A methionine near the end of the last strand of MCA0107, a UPF0250 protein from Methylococcus, lay at the centre of the target site. Leucines and valines flanked it, with a helix to one side and further strands to the other. The binder was a 121-residue nanobody.

Target sequence: MSLDALLEFPCEFPIKVFGPAEGDFAASVEAAVRLAAPELEELGVAVRASGGGRFVAVTVTFIASSQAQIEAIYQRIGTLPGVLMVL

Starting nanobody: EVQLVESGGGLVQPGGSLRLSCAASGRTSGIFLLGWFRQAPGKGRELVASIRVSDGSTYYPDSVEGRFTISRDNAKRMVYLQMNSLRAEDTAVYYCAANGLDDDGVFSHYWGQGTQVTVSS

A model of the two together, with the target as the first chain:
Amino acid sequence: MSLDALLEFPCEFPIKVFGPAEGDFAASVEAAVRLAAPELEELGVAVRASGGGRFVAVTVTFIASSQAQIEAIYQRIGTLPGVLMVL
Amino acid sequence: EVQLVESGGGLVQPGGSLRLSCAASGRTSGIFLLGWFRQAPGKGRELVASIRVSDGSTYYPDSVEGRFTISRDNAKRMVYLQMNSLRAEDTAVYYCAANGLDDDGVFSHYWGQGTQVTVSS
Repeated sequence: MSLDALLEFPCEFPIKVFGPAEGDFAASVEAAVRLAAPELEELGVAVRASGGGRFVAVTVTFIASSQAQIEAIYQRIGTLPGVLMVL
Repeated sequence: EVQLVESGGGLVQPGGSLRLSCAASGRTSGIFLLGWFRQAPGKGRELVASIRVSDGSTYYPDSVEGRFTISRDNAKRMVYLQMNSLRAEDTAVYYCAANGLDDDGVFSHYWGQGTQVTVSS
């Protein structure tokens, strides 16, 4: 998370992840979020084909309860195999 | 803290070439992914190039593969996007992006303010 962001919790927070279109990348992203934040009740997952189908953009949206929760989620997502960029 | 500043955007005719540059400053040693994304008016952000620091592997979408090349100069802390055979649909604001770990080992993501590329007759 950028140090320039000031958030009031709880808040809705989106994370966008680009990764390979093949395999179960979107499932891996969802699993990473659940492992980092097992307390989450709701998790929005939107998957969009990107790059003419060569990769996917996965957007996960959740109600964040703290900065530490967001950082833990980014940490697990950012280290997934095959990640091309996290925004 | 990492700062990214893009440059090299401008107006170019279809079929032309342009090289974008991204200067990285600050604590860049933790960066493990670098890339470029673009956003055209009325559209979502699109990743157009990615490079993994550990092995130099690159990745491009079909829309730019063969025309765009990402490269980096580690000594100068520069990332480049060489854009050839430009088309009107390449018109967008282009952003340099980086993913890394900060001094505390915490995941961080950075992007610049963007540079406009306009492909027009």

All structures and binding effects were computed, and experiments might show otherwise. Numbering ran sequentially along each chain, without an antibody scheme.

In the starting design, which served as the first lead, CDR1 and CDR2 met target residues Val83 to Met85, while CDR3 reached Val86 and the helix bearing Tyr74. The binder's framework covered target Phe18, Phe55 and Leu87 and formed salt bridges with target Arg54.

In round 1, introducing L33M and Y59D gave much looser predicted binding. Binder Leu33 had rested against target Val83, Leu84 and Met85, and binder Tyr59 against Leu84. The variant could not be placed reliably. A carboxylate beside this hydrophobic strand may have been costly, although the two replacements were not separated.

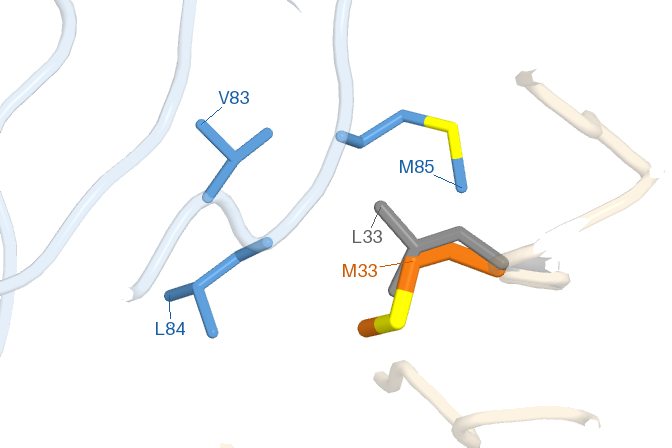
L33M is overlaid on the earlier pose, with the old side chain gray, the new one orange, and target Val83, Leu84 and Met85 blue. Here and below, any dashes link polar atoms that lie close in one sampled model; the description keeps to bonds found in a majority of the models.

In round 2, R52N and V106W were predicted to render the binder less potent than the current lead. Binder Arg52 had donated a hydrogen bond to the backbone of target Val83, whereas the shorter asparagine made no lasting contact. Binder Trp106 lay against target Glu71, as valine had, so the lost bond was the more evident explanation.

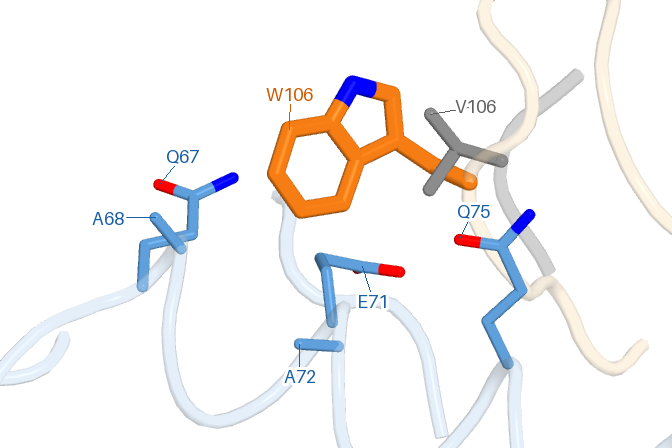
V106W is shown with target Gln67, Ala68, Glu71, Ala72 and Gln75.

For modelled binding, L33N with H109W in round 3 was strongly detrimental. Binder Leu33 had covered the target's last strand, and His109 had touched target Met1 and Tyr74. No dependable pose emerged. A polar amide may have suited the nonpolar strand poorly, or the indole may have been too large for the space beside Tyr74.

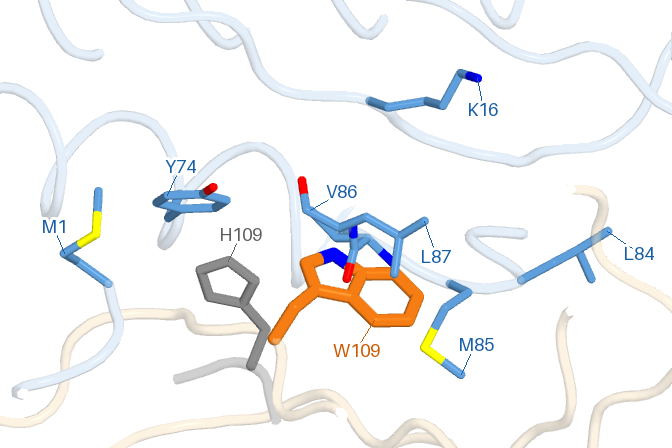
H109W is overlaid on the earlier pose near target Met1, Lys16, Tyr74 and Leu87.

The computed verdict on V106I and F107L in round 4 was reduced binding. Binder Val106 had contacted target Glu71, while Phe107 had lain across target Tyr74, Gln75, Gly78 and Val86, its backbone hydrogen-bonded to Gln75. Both replacements preserved hydrophobic character, and with the new pose uncertain, the contacts did not explain the decline.

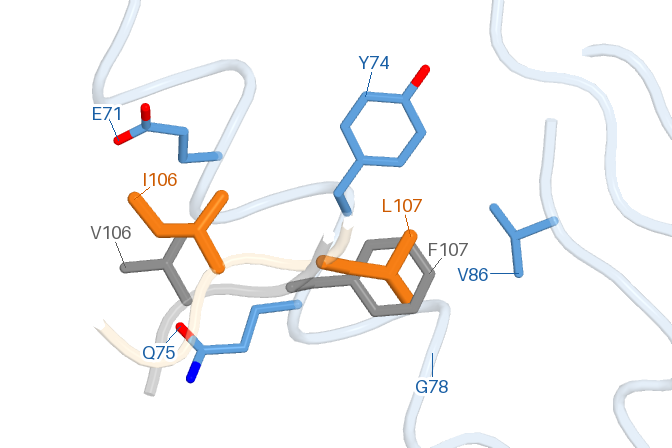
F107L and V106I are shown with target Glu71, Tyr74, Gln75, Gly78 and Val86.

When Y59Q and N99M were introduced in round 5, predicted binding became far looser. Binder Tyr59 had leaned on target Leu84, and Asn99 had hydrogen-bonded to the backbone of target Val86. The variant's position was unresolved, but a methionine side chain cannot replace an amide as a donor, and glutamine offers less nonpolar surface than tyrosine. Either could have mattered.

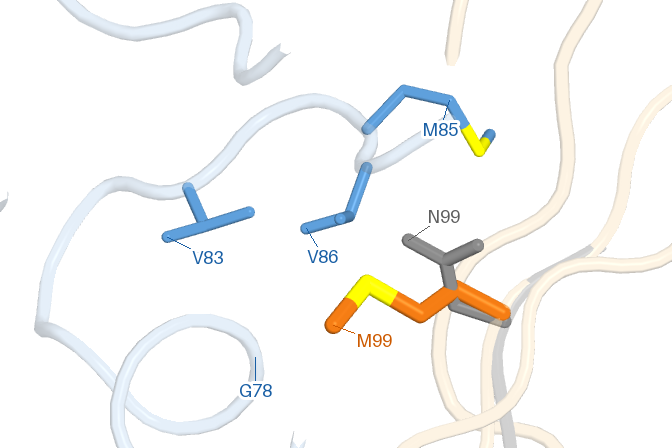
N99M is overlaid on the earlier pose beside target Gly78, Val83, Met85 and Val86.

In round 6, R52F and F107S rendered the modelled binder much less potent. Binder Arg52 had bonded to the backbone of target Val83, and Phe107 had spanned the target helix and Val86. No reliable complex was obtained, plausibly because the pair removed both a hydrogen-bond donor and a substantial hydrophobic contact.

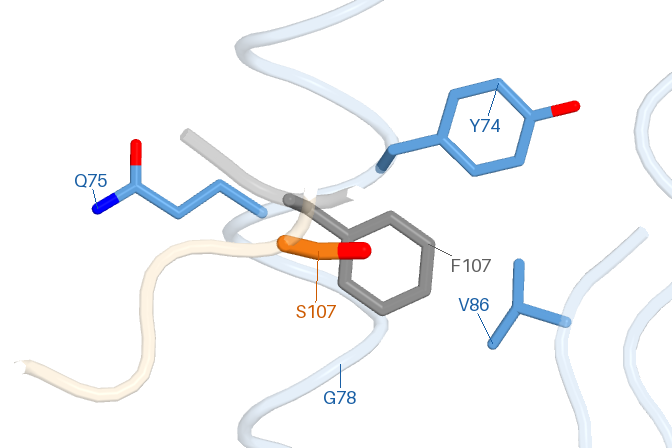
F107S is shown with target Tyr74, Gln75, Gly78 and Val86.

As far as predicted binding went, A98K with L101S in round 7 was highly detrimental. Binder Ala98 had only grazed target Met85, as Leu101 had target Gln75, and the variant lacked a trustworthy pose. Such light contacts did not account for the loss, though a long, charged lysine at the base of CDR3 might have disturbed the loop.

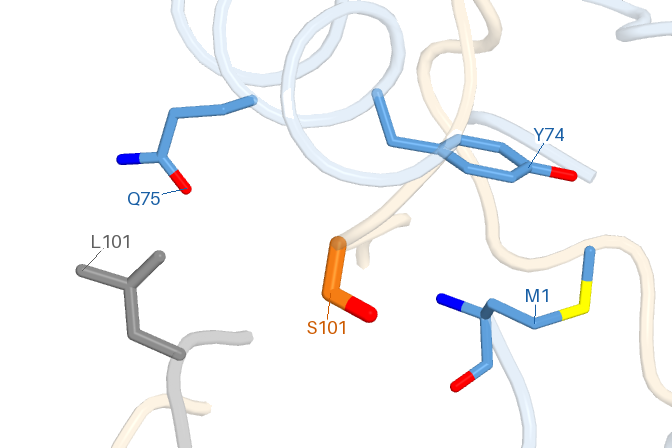
L101S is overlaid on the earlier pose near target Met1, Tyr74 and Gln75.

The verdict on L33V and H109K in round 8 was greatly improved predicted binding, and the variant became the current lead. Binder Val33 kept target Leu84 and Met85 but released Val83. Binder Lys109 gave up histidine's contact with target Met1, added a hydrogen bond to Tyr74 while still lying against it, and reached Leu87. Its hydrocarbon stem and polar tip seemed suited to this mixed surface, although neither replacement was tested alone.

Elsewhere, binder Tyr59 gained contact with target Phe18 and a hydrogen bond to target Ser50, and binder Arg52 shifted its bond from the backbone of target Val83 to that of Gly82. Binder Leu47 lost target Phe55, and binder Tyr60 lost its backbone bond to target Arg54.

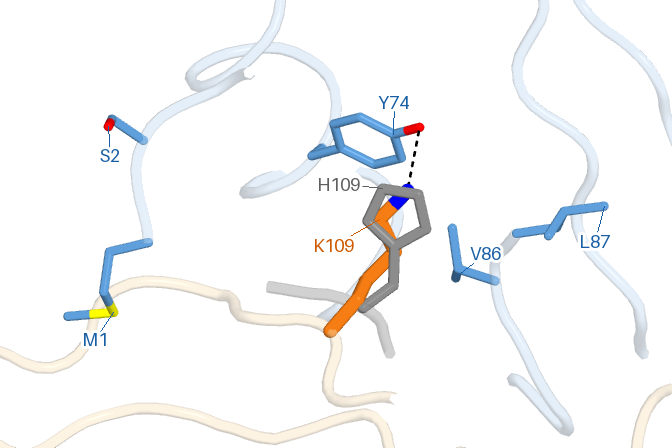
H109K is shown with target Met1, Ser2, Tyr74, Val86 and Leu87.

Introducing G35Y and F107L in round 9 produced much looser computed binding. Binder Gly35 had lain just within reach of target Met85, and Phe107 had covered the target helix and Val86. The variant could not be positioned with confidence. A tyrosine where there had been no side chain may have crowded the centre of the interface.

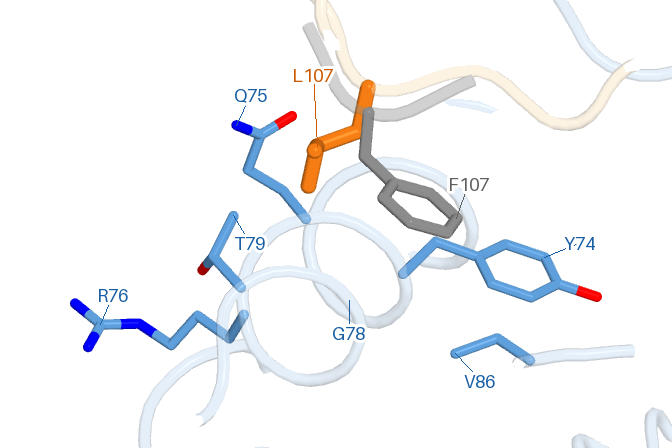
F107L is overlaid on the earlier pose with target Tyr74, Gln75, Gly78, Thr79 and Val86.

In round 10, L34V and F107L were predicted to make the binder more potent, and both were carried forward. Binder Val34, like the leucine before it, only brushed target Met85. Binder Leu107 retained target Tyr74 and Val86 but no longer engaged Gln75 or Gly78. Binder Leu101 now met target Gly78, Phe32 met target Val83, and Arg52 returned from the backbone of target Gly82 to that of Val83. Binder Gly105 lost a backbone bond to target Gln75, and Lys109 its packing against target Tyr74.

The gain may have reflected this resettling of the loops. Because round 9 had placed F107L in the same lead, G35Y was the likelier cause of that earlier loss.

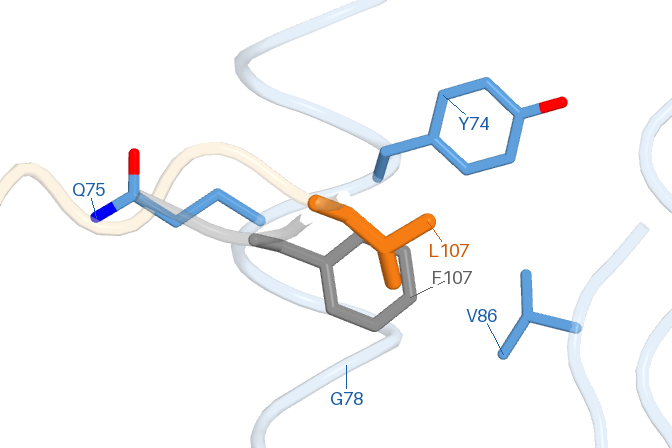
F107L is shown with target Tyr74, Gln75, Gly78 and Val86.

For expected affinity, F32M with L101M in round 11 was strongly detrimental. Binder Phe32 had rested on target Gly78 and Val83, and Leu101 on target Gly78 and Thr79. The new arrangement was uncertain. Glycine leaves a shallow patch on a helix, which a ring and a branched side chain may have covered better than two flexible methionines.

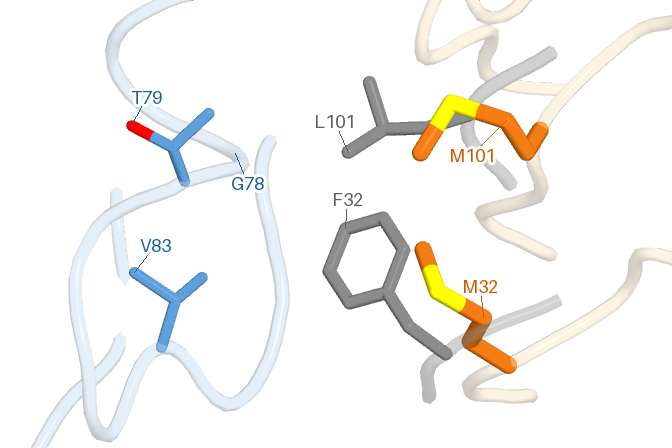
L101M and F32M are shown with target Gly78, Thr79 and Val83.

The modelled verdict on V33W and S57L in round 12 was sharply reduced binding. Binder Val33 had fitted against target Leu84 and Met85, whereas Ser57 had scarcely reached Leu84. No convincing pose was found. Tryptophan was probably too bulky for a central position that had accommodated leucine and valine, though S57L could have contributed.

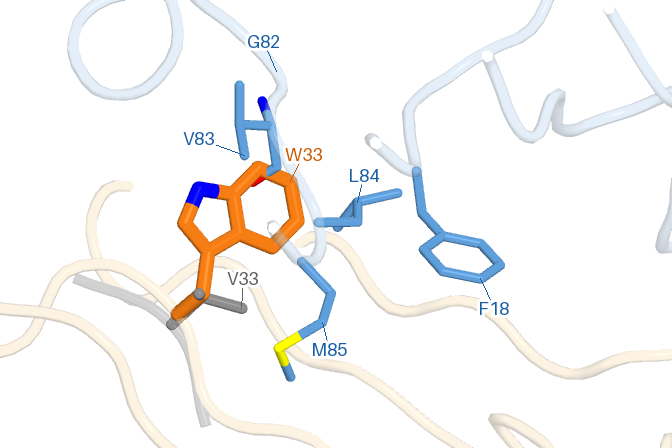
V33W is overlaid on the earlier pose beside target Phe18, Gly82, Val83, Leu84 and Met85.

With T58W and G100R introduced in round 13, predicted binding became tighter, and both entered the current lead. Binder Thr58 had only skimmed target Phe55 and Leu84, but Trp58 lay against target Arg54 and Phe55. An indole offers a broad face to both arginine and aromatic side chains. Binder position 100 made no persistent contact before or after, so the contacts pointed to T58W without isolating it.

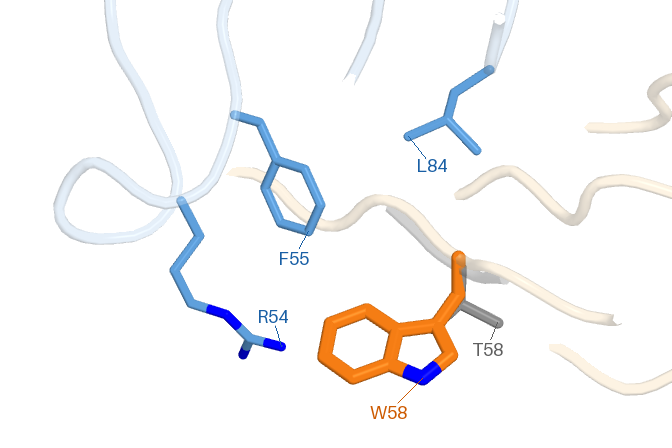
T58W is shown with target Arg54, Phe55 and Leu84.

In round 14, G105Y and L107G left the binder far less potent in the predictions. Binder Tyr105 remained as marginal to target Gln75 as glycine had been. Binder Leu107 had nestled against target Tyr74 and Val86, whereas Gly107 merely grazed target Leu3, Tyr74 and Gln75. Uncovering the surface between helix and strand was a likely cost.

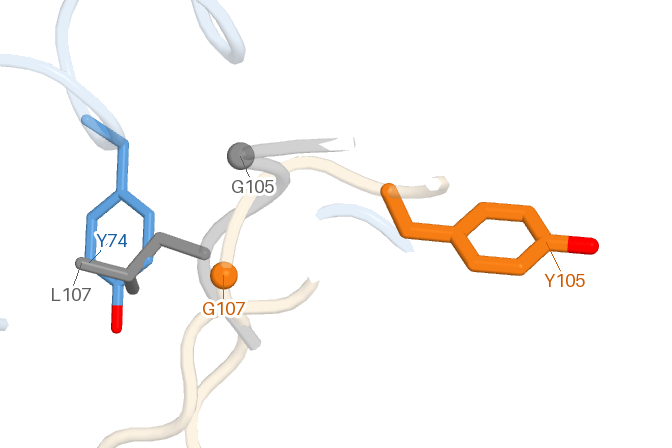
G105Y and L107G are shown near target Tyr74, with the old binder laid onto the new pose.

As far as computed binding went, F32Y with G35E in round 15 was severely detrimental. Binder Phe32 had contacted target Gly78 and Val83, and Gly35 had lightly touched target Met85. The variant had no reliable placement. Glutamate may have crowded position 35, as proposed for tyrosine, while bringing charge to a nonpolar surface. The effect of the added hydroxyl at position 32 could not be separated.

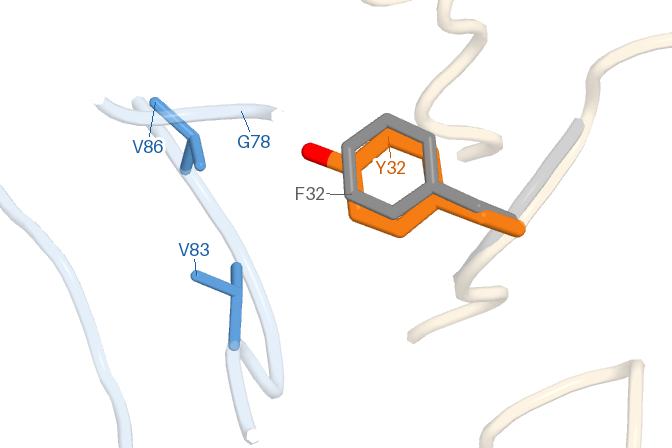
F32Y is overlaid on the earlier pose with target Gly78, Val83 and Val86.

The verdict on S50W and G105N in round 16 was greatly reduced predicted binding. Binder Ser50 had hydrogen-bonded to the backbone of target Leu84, and Gly105 had made glancing contact with target Gln75. The resulting pose was doubtful, but tryptophan removed the bonding hydroxyl and may have obstructed the close approach to the strand.

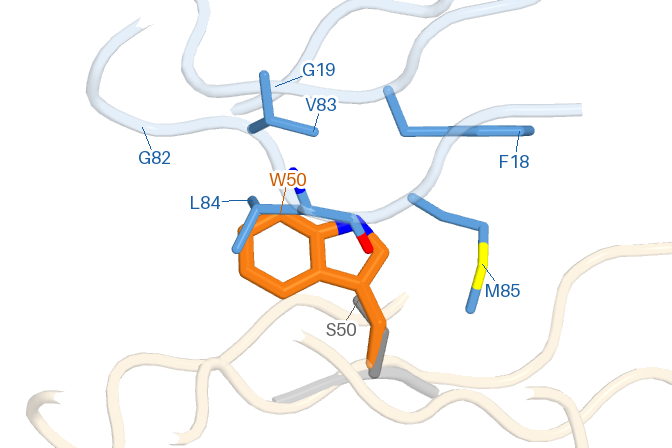
Binder S50W is overlaid on the earlier pose near target Phe18, Gly19, Val83, Leu84 and Met85.

The best design overall was that of round 13, carrying L33V, L34V, T58W, G100R, F107L and H109K. It was predicted to bind far better than the starting nanobody, with a confidently modelled interface.

Final nanobody: EVQLVESGGGLVQPGGSLRLSCAASGRTSGIFVVGWFRQAPGKGRELVASIRVSDGSWYYPDSVEGRFTISRDNAKRMVYLQMNSLRAEDTAVYYCAANRLDDDGVLSKYWGQGTQVTVSS

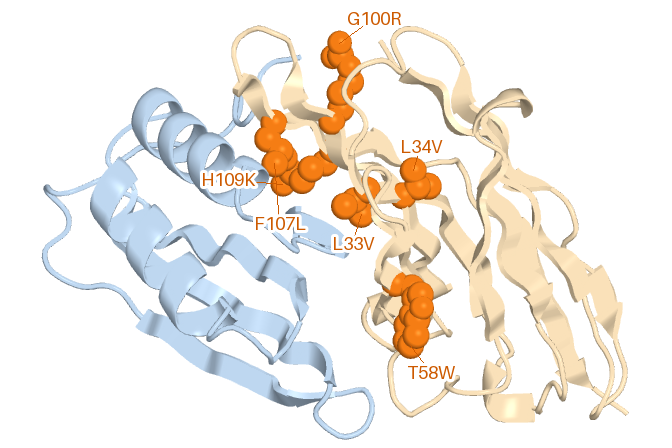
The final complex is shown with the target pale blue, the binder pale orange, and side chains that differ from the start as orange spheres.

The predictions favored a binder that covered the hydrophobic side chains of target Val83 to Leu87 while hydrogen-bonding to the backbone of that stretch. On the binder, a compact aliphatic residue at position 33 supplied the cover, together with framework Phe37, Leu47 and Trp111, while Ser50, Arg52 and Asn99 supplied the bonds. Along the target helix, the favored binder residues were hydrophobic Phe32, Leu101 and Leu107, with Lys109 bonding to target Tyr74. On the opposite flank, aromatic residues at binder positions 58 and 59 met target Arg54, Phe55 and Phe18, supported by binder Asp62 at the target's Gly51–Gly52 loop and a salt bridge from binder Glu65 to target Arg54.

The predictions disfavored variants with bulk at binder positions 33, 35 or 50, a polar residue at 33, no ring at 32 or 59, no side-chain bond from 52 or 99, or serine or glycine at 107. Since every replacement was made as one of a pair, these preferences for single positions remained inferences.